Interviewer: The target is a DUF5675 family protein from Maridesulfovibrio: MKKLPPLDAFILRQPSTDQGTLGVLTIPEVNFKCFTIELPWLDNANGISCVPIGIYKLILRWSDHWKSYVYQFVRVPGRTAVQAHWGNVAGDKSKNFKSHSKGCVLLGSMVCQIWGQLAVGNSKNTFRKFLAATYGRDLLLEIREA

The starting antibody Fv is: VH: QVQLQESGPGLVKPSETLSLTCTVSGFSEFDIEDHWVRQAPGKGLEWLGVIDKNGKTSYNTPFTSRLTISVDTSKNQFSLKLSSVTAADTAVYYCARDYFSAILHWGQGTLVTVSS VL: EIVLTQSPDFQSVTPKEKVTITCRASQSVGQYFHWYQQKPDQSPKLLIKHIEYLESGIPSRFSGSGSGTDFTLTINSLEAEDAATYYCQQSQSKPWTFGQGTKLEIK

The two are predicted to dock like this:
Amino acid sequence: MKKLPPLDAFILRQPSTDQGTLGVLTIPEVNFKCFTIELPWLDNANGISCVPIGIYKLILRWSDHWKSYVYQFVRVPGRTAVQAHWGNVAGDKSKNFKSHSKGCVLLGSMVCQIWGQLAVGNSKNTFRKFLAATYGRDLLLEIREA
Amino acid sequence: QVQLQESGPGLVKPSETLSLTCTVSGFSEFDIEDHWVRQAPGKGLEWLGVIDKNGKTSYNTPFTSRLTISVDTSKNQFSLKLSSVTAADTAVYYCARDYFSAILHWGQGTLVTVSS
Amino acid sequence: EIVLTQSPDFQSVTPKEKVTITCRASQSVGQYFHWYQQKPDQSPKLLIKHIEYLESGIPSRFSGSGSGTDFTLTINSLEAEDAATYYCQQSQSKPWTFGQGTKLEIK
């Protein structure tokens, strides 16, 4: 059987804040949509910034850390181990906000507050639905500003 | 599912204004831009310009003084006006819509001849 | 403004042969590089977006490769229906630009 082509995926980001960068992920072919949260834009600094806007390939990889399949970004300039997975918050730690991200995209079905901080909710269930919708296909992801 | 159709006069006299309308059917929730591209007989593709849903335009350098692209969101239309035409403006004119920063959707094209 | 230069301008080819068309950009276009096919009296058709990704419905004999400023379209086993003019295009920056085109004819 021939391998299916990558799914086209989009993230439209809202302006960054110290509590994170909200966005919306859309995958038109499979009618999938959810909220995202990423770290603030801090000049692509490793471990503390979201990735630059642009086009990225993501591949499904087993993660021993997460004990799950997650999507791995392939080749982000200046970065390593950037993933899409579950988590709720992506704030600037230098300003005493919490983060579940070191540059990763975190998925959720709702925008909410956790610990009084901007967050995405229902993240684990949303991520499972995301994996079910993508069915192991590679992603071609465009990240854009709103 | 997105379809584009050009309409307008096929013959324009020199020094007058070429005016075309593109009607778009189908919808996408993505941030998309609409383009005009032309092709002189036997020649290559020439990008003329683009308009976004807010009416912000960008024109190819040779056309900045003569080209106006506008949008009518209530009619799902966008238009082209090219002033002071000459025989060099004789071409097939395509309207088009991008997808994922590539031009996926093309109209069928309409030939506009500039002649006395 | 980014100038795209294709090579060759014209090629007469035998069915089932491998065909290669190149495109060179005057400056880097990153991943914002695409290939189009245009048959006589038809609108252009997107073949390959973002260097290497085949658009839906495009046969697997077409492939794209390259990076930075140098890009290649390959047709691994030419079929008669592939007789057309091929254009490269960049969307890295406005104005968007096309290459001058490469016409393929069947011998």

Designer: All structures and binding effects here are model predictions, so experiments might show something different.

Interviewer: Numbering each chain sequentially, the first candidate changes VH phenylalanine 100 to methionine. The CDR-H3 ring lies against target Asp8, Phe10, Leu140, Leu141 and Glu142. Is that a help, a hindrance, or neither?

Designer: A large predicted help, and this becomes the parent sequence. Met100 keeps those contacts except Leu141. Its flexible side chain probably fits these strands more comfortably than a rigid ring.

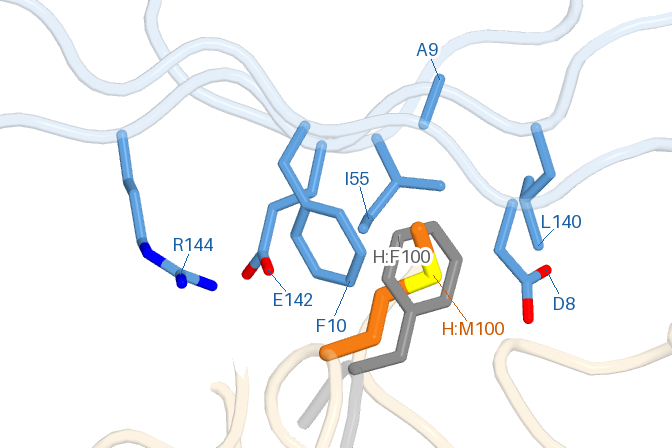
VH phenylalanine 100 to methionine, with the old side chain gray, the new one orange, and target residues including Phe10 and Leu140 blue. Each close-up shows one of several predicted models, with close polar atoms joined by dashes; only those that persist from model to model count as bonds in the text.

Interviewer: VH Tyr99 hydrogen-bonds to target Asp8 and touches Phe10, while VH Ser101 hydrogen-bonds to target Glu142. Is tyrosine 99 to leucine plus serine 101 to glutamate neutral?

Designer: No, it's predicted to be very detrimental, and no reliable bound arrangement emerges. Leucine cannot make tyrosine's hydrogen bond, and glutamate may repel Glu142, but their effects can't be separated.

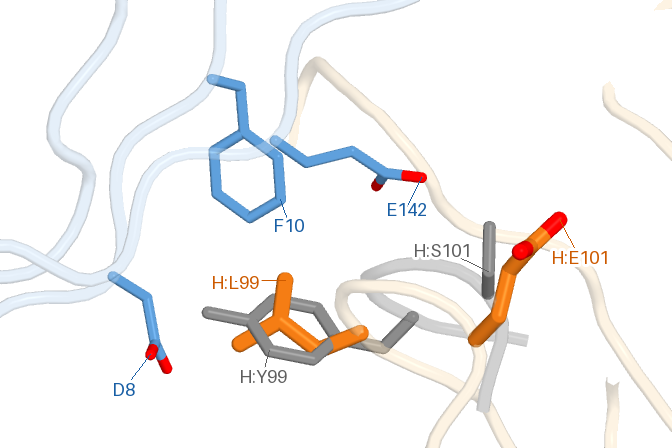
VH tyrosine 99 to leucine and serine 101 to glutamate, with target Asp8, Phe10 and Glu142.

Interviewer: VH Glu29 forms a salt bridge with target Lys33, and VL Tyr32 rests on target Gly54 and Ile55. What is the impact of VH glutamate 29 to aspartate with VL tyrosine 32 to serine?

Designer: Predicted binding is about the same, so the parent sequence stays. Asp29 has no stable contact, and Ser32 only grazes Ile55. Links to target Asp8, Thr26 and Glu142 are lost elsewhere, while new ones to Lys57, Arg75 and Leu140 may compensate.

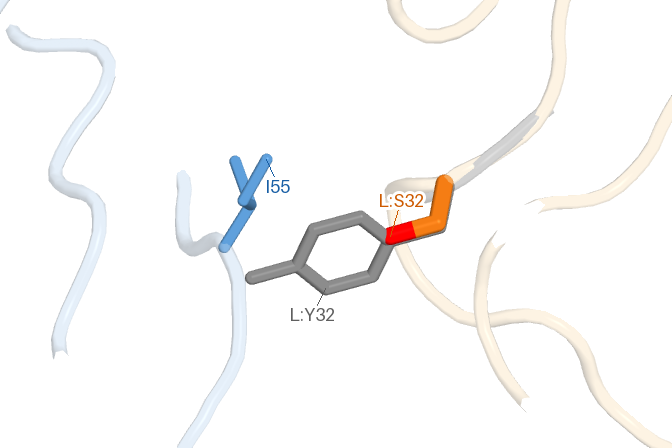
VL tyrosine 32 to serine beside target Ile55, with the old binder laid onto the new pose.

Interviewer: If we introduce VH tyrosine 99 to phenylalanine alone, removing the hydroxyl beside target Asp8, should we expect improvement?

Designer: No, expect a decline. The ring touches target Asp8 and Pro28, but the hydrogen bond is gone, and both it and VH Met100 lose target Phe10. The hydroxyl likely helps position the loop.

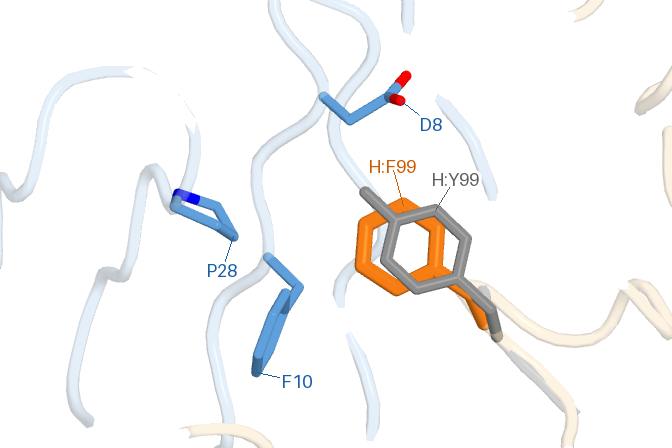
VH tyrosine 99 to phenylalanine, with target Asp8, Phe10 and Pro28.

Interviewer: In CDR-L2, VL His50 leans on target Ile55. Does histidine 50 to methionine help or hurt?

Designer: It hurts predicted binding. Methionine still meets Ile55 and gains no other partner, so the contacts don't explain the drop.

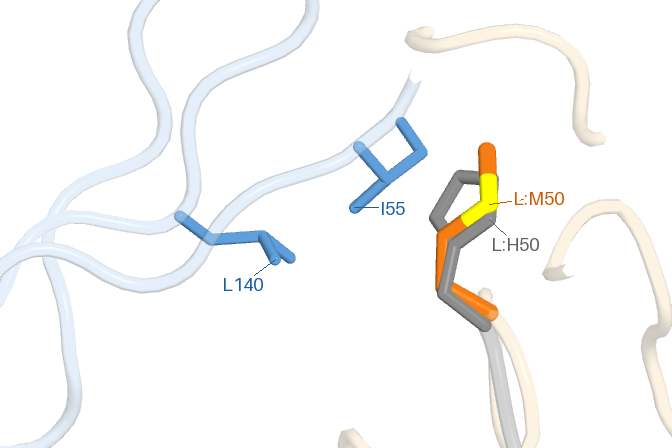
VL histidine 50 to methionine, with target Ile55 and Leu140.

Interviewer: VH Met100 contacts target Asp8, Phe10, Leu140 and Glu142, and VL Tyr32 covers target Gly54 and Ile55. Does VH methionine 100 to isoleucine with VL tyrosine 32 to phenylalanine undermine the parent sequence?

Designer: Yes, severely, in the prediction, which finds no dependable docking. Isoleucine branches near the backbone and may fit poorly where methionine can bend, though the missing VL hydroxyl could also matter.

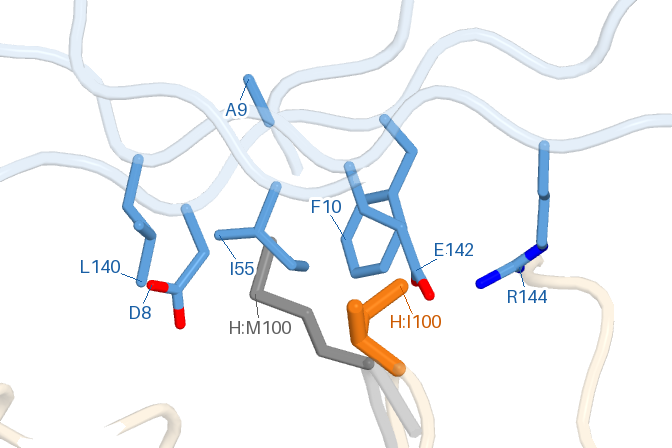
VH methionine 100 to isoleucine, laid onto the parent sequence's pose, with target residues including Phe10, Leu140 and Glu142.

Interviewer: VH Ile32, in CDR-H1, just brushes target Arg144. What's your verdict on isoleucine 32 to tryptophan: help, hindrance, or neither?

Designer: Neither, really, as modelled, so it isn't kept. Tryptophan also only skims Arg144, suggesting that the extra bulk finds little to hold.

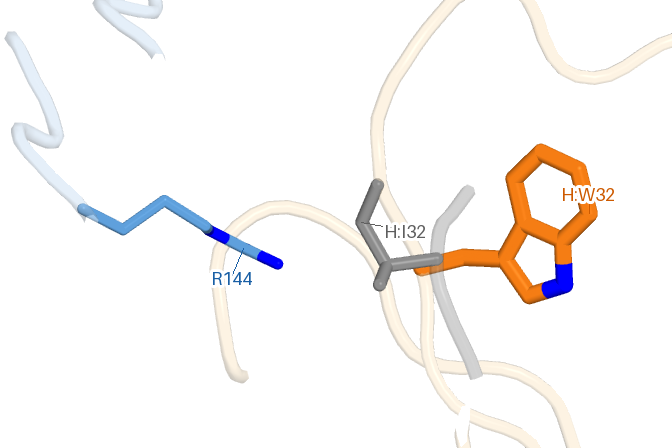
VH isoleucine 32 to tryptophan, with target Arg144.

Interviewer: VL Tyr53, in CDR-L2, sits against target Pro6 and Leu140. Is tyrosine 53 to leucine a neutral mutation?

Designer: No, it's computed to be highly detrimental, and the binder's placement becomes uncertain. A broad, flat ring may span those nonpolar side chains in a way leucine cannot.

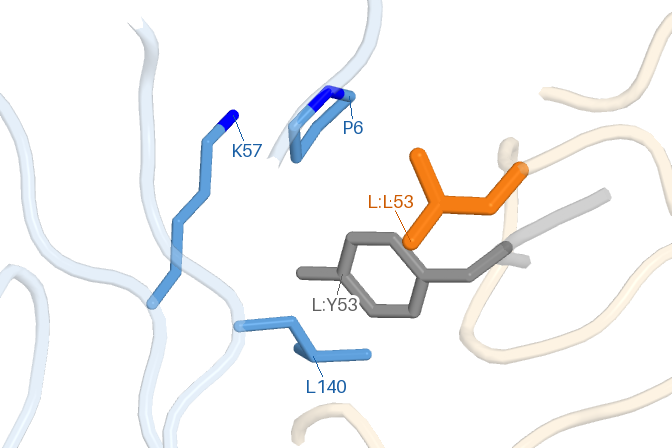
VL tyrosine 53 to leucine, with target Pro6, Lys57 and Leu140.

Interviewer: Back at the VL histidine touching target Ile55, how does histidine 50 to valine affect binding strength?

Designer: Predicted strength increases, and this candidate becomes the parent sequence. Val50 touches both Ile55 and Leu140 on the target, although VL Gln31 loses its Ile55 contact. Since methionine fares worse here, compact shape probably matters along with hydrophobicity.

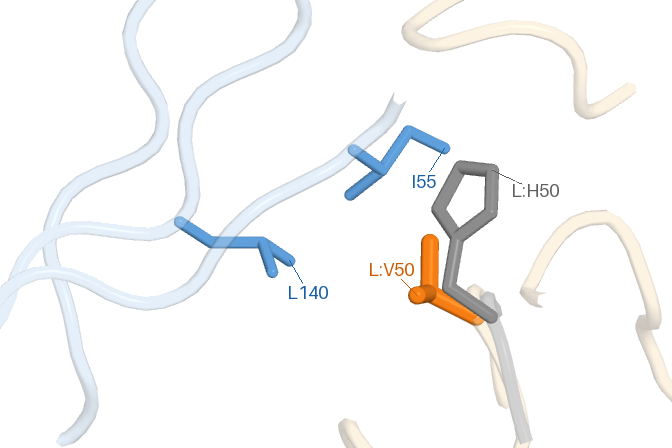
VL histidine 50 to valine, with target Ile55 and Leu140.

Interviewer: Should we expect improvement from VH methionine 100 to tyrosine, where methionine nestles among target Asp8, Phe10, Leu140 and Glu142?

Designer: No, expect a steep decline. Tyrosine keeps those partners, adds target Ile55, and hydrogen-bonds to the target backbone at Ala9 and Leu140, so its own contacts don't explain the result. VL Glu55 does end up near the similarly charged target Asp8. A rigid ring may also strain the fit, as suspected for phenylalanine.

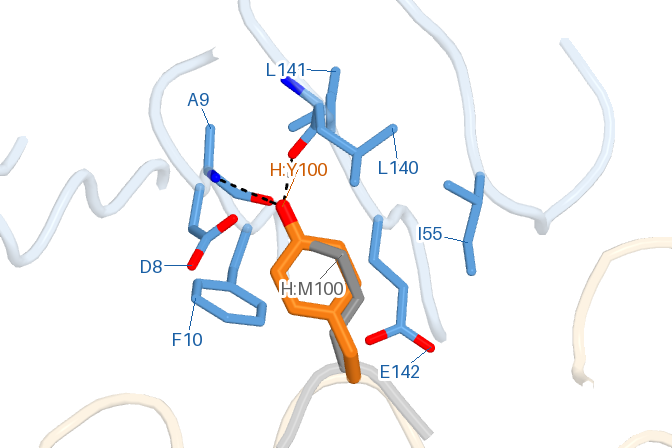
VH methionine 100 to tyrosine, with target residues including Asp8, Ala9, Ile55 and Leu140.

Interviewer: In VH, Glu29 pairs with target Lys33, and Phe30 lies on target Phe10 and Pro28. Does glutamate 29 to aspartate with phenylalanine 30 to tryptophan help or hurt?

Designer: Neither, by prediction, and the parent sequence stands. Asp29 retains the salt bridge, and Trp30 adds target Thr26. VH Glu33 pairs with target Arg144, but VL Glu55 approaches target Asp8, so repulsion may offset the gains.

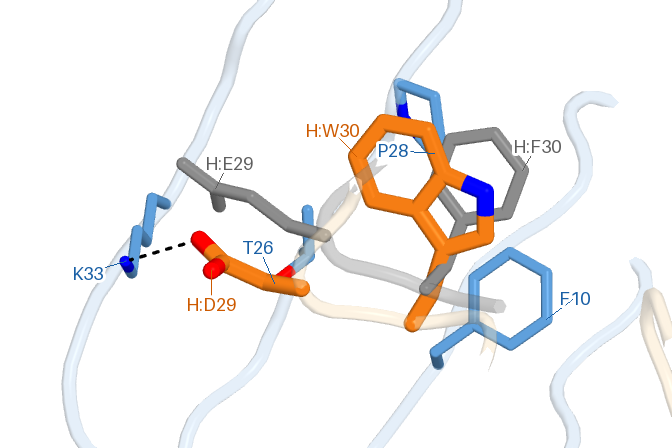
VH glutamate 29 to aspartate and phenylalanine 30 to tryptophan, with target Phe10, Thr26, Pro28 and Lys33.

Interviewer: VH Ser101 has that hydrogen bond to target Glu142. Does serine 101 to arginine undermine what the parent sequence does well?

Designer: Yes, it weakens modelled binding. Despite its opposite charge, arginine hardly meets Glu142, and the hydrogen bond disappears. VL Gln31 gains one to the backbone of target Ile55, apparently too little to compensate. Serine's short reach probably suits this spot.

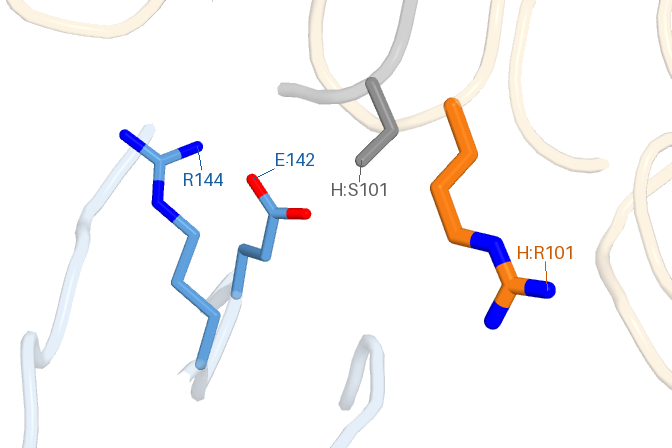
VH serine 101 to arginine, with target Glu142 and Arg144.

Interviewer: VH Ile32 now rests against target Arg144, while VL Gly30, in CDR-L1, has no consistent partner. Your verdict on VH isoleucine 32 to valine with VL glycine 30 to arginine?

Designer: A predicted help, and both enter the parent sequence. Arg30 hydrogen-bonds to the backbone of target Ile53. Val32 scarcely reaches Arg144, but VH Asp31 gains contact with target Leu12 and Arg144, including a backbone hydrogen bond to the latter. The salt bridge to target Lys33 is lost. Valine may let its loop settle while arginine adds an anchor, but neither can be credited alone.

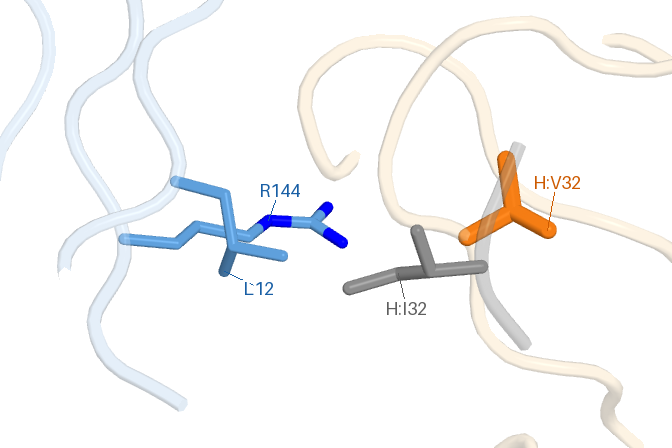
VH isoleucine 32 to valine, with target Leu12 and Arg144.

Interviewer: VL Val50 touches target Ile55 and Leu140. Is valine 50 to histidine neutral in this setting?

Designer: No, it's predicted to be detrimental. Histidine keeps only Ile55, while VH Met100 loses target Ile55 and VH Asp31 loses its packing against target Arg144. That supports the idea that valine helps seat the wider interface.

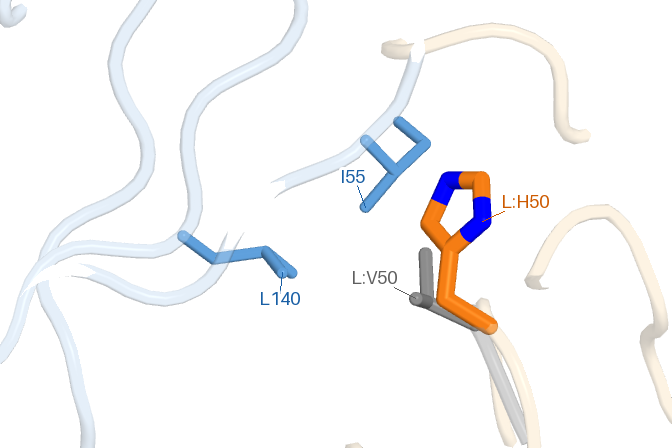
VL valine 50 to histidine, with target Ile55 and Leu140.

Interviewer: Which candidate comes out best overall?

Designer: The one combining VH phenylalanine 100 to methionine, VH isoleucine 32 to valine, VL histidine 50 to valine and VL glycine 30 to arginine. It is predicted to bind far better than the start, with a confidently modelled interface. Its sequence is: VH: QVQLQESGPGLVKPSETLSLTCTVSGFSEFDVEDHWVRQAPGKGLEWLGVIDKNGKTSYNTPFTSRLTISVDTSKNQFSLKLSSVTAADTAVYYCARDYMSAILHWGQGTLVTVSS VL: EIVLTQSPDFQSVTPKEKVTITCRASQSVRQYFHWYQQKPDQSPKLLIKVIEYLESGIPSRFSGSGSGTDFTLTINSLEAEDAATYYCQQSQSKPWTFGQGTKLEIK

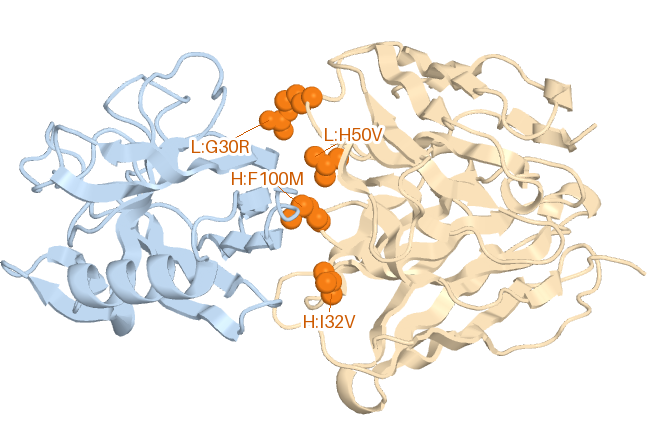
The whole final complex, with the target pale blue, the binder pale orange, and side chains that differ from the start as orange spheres.

Interviewer: What does this target want from a binder?

Designer: The predictions favor well-fitted nonpolar side chains over target Phe10, Ile55 and Leu140. That means flexible methionine at VH 100 and compact valine at VL 50, flanked by aromatic rings at VH 30 and VL 53.

Around that core, they favor polar partners for the target's charges. VH Tyr99 and VL Lys49 engage target Asp8, VH Ser101 hydrogen-bonds to target Glu142 and Arg144, and VH Asp31 and Asp98 form salt bridges with that arginine. VL Arg30 and VH Val32 are favored as a pair.

They argue against rings at VH 100, losing the hydroxyl at VH 99, long charged residues at VH 101, histidine or methionine at VL 50, and leucine at VL 53. Candidates with more bulk at VH 30 or 32 show no clear predicted gain, and extra contacts alone are a poor guide to a better fit.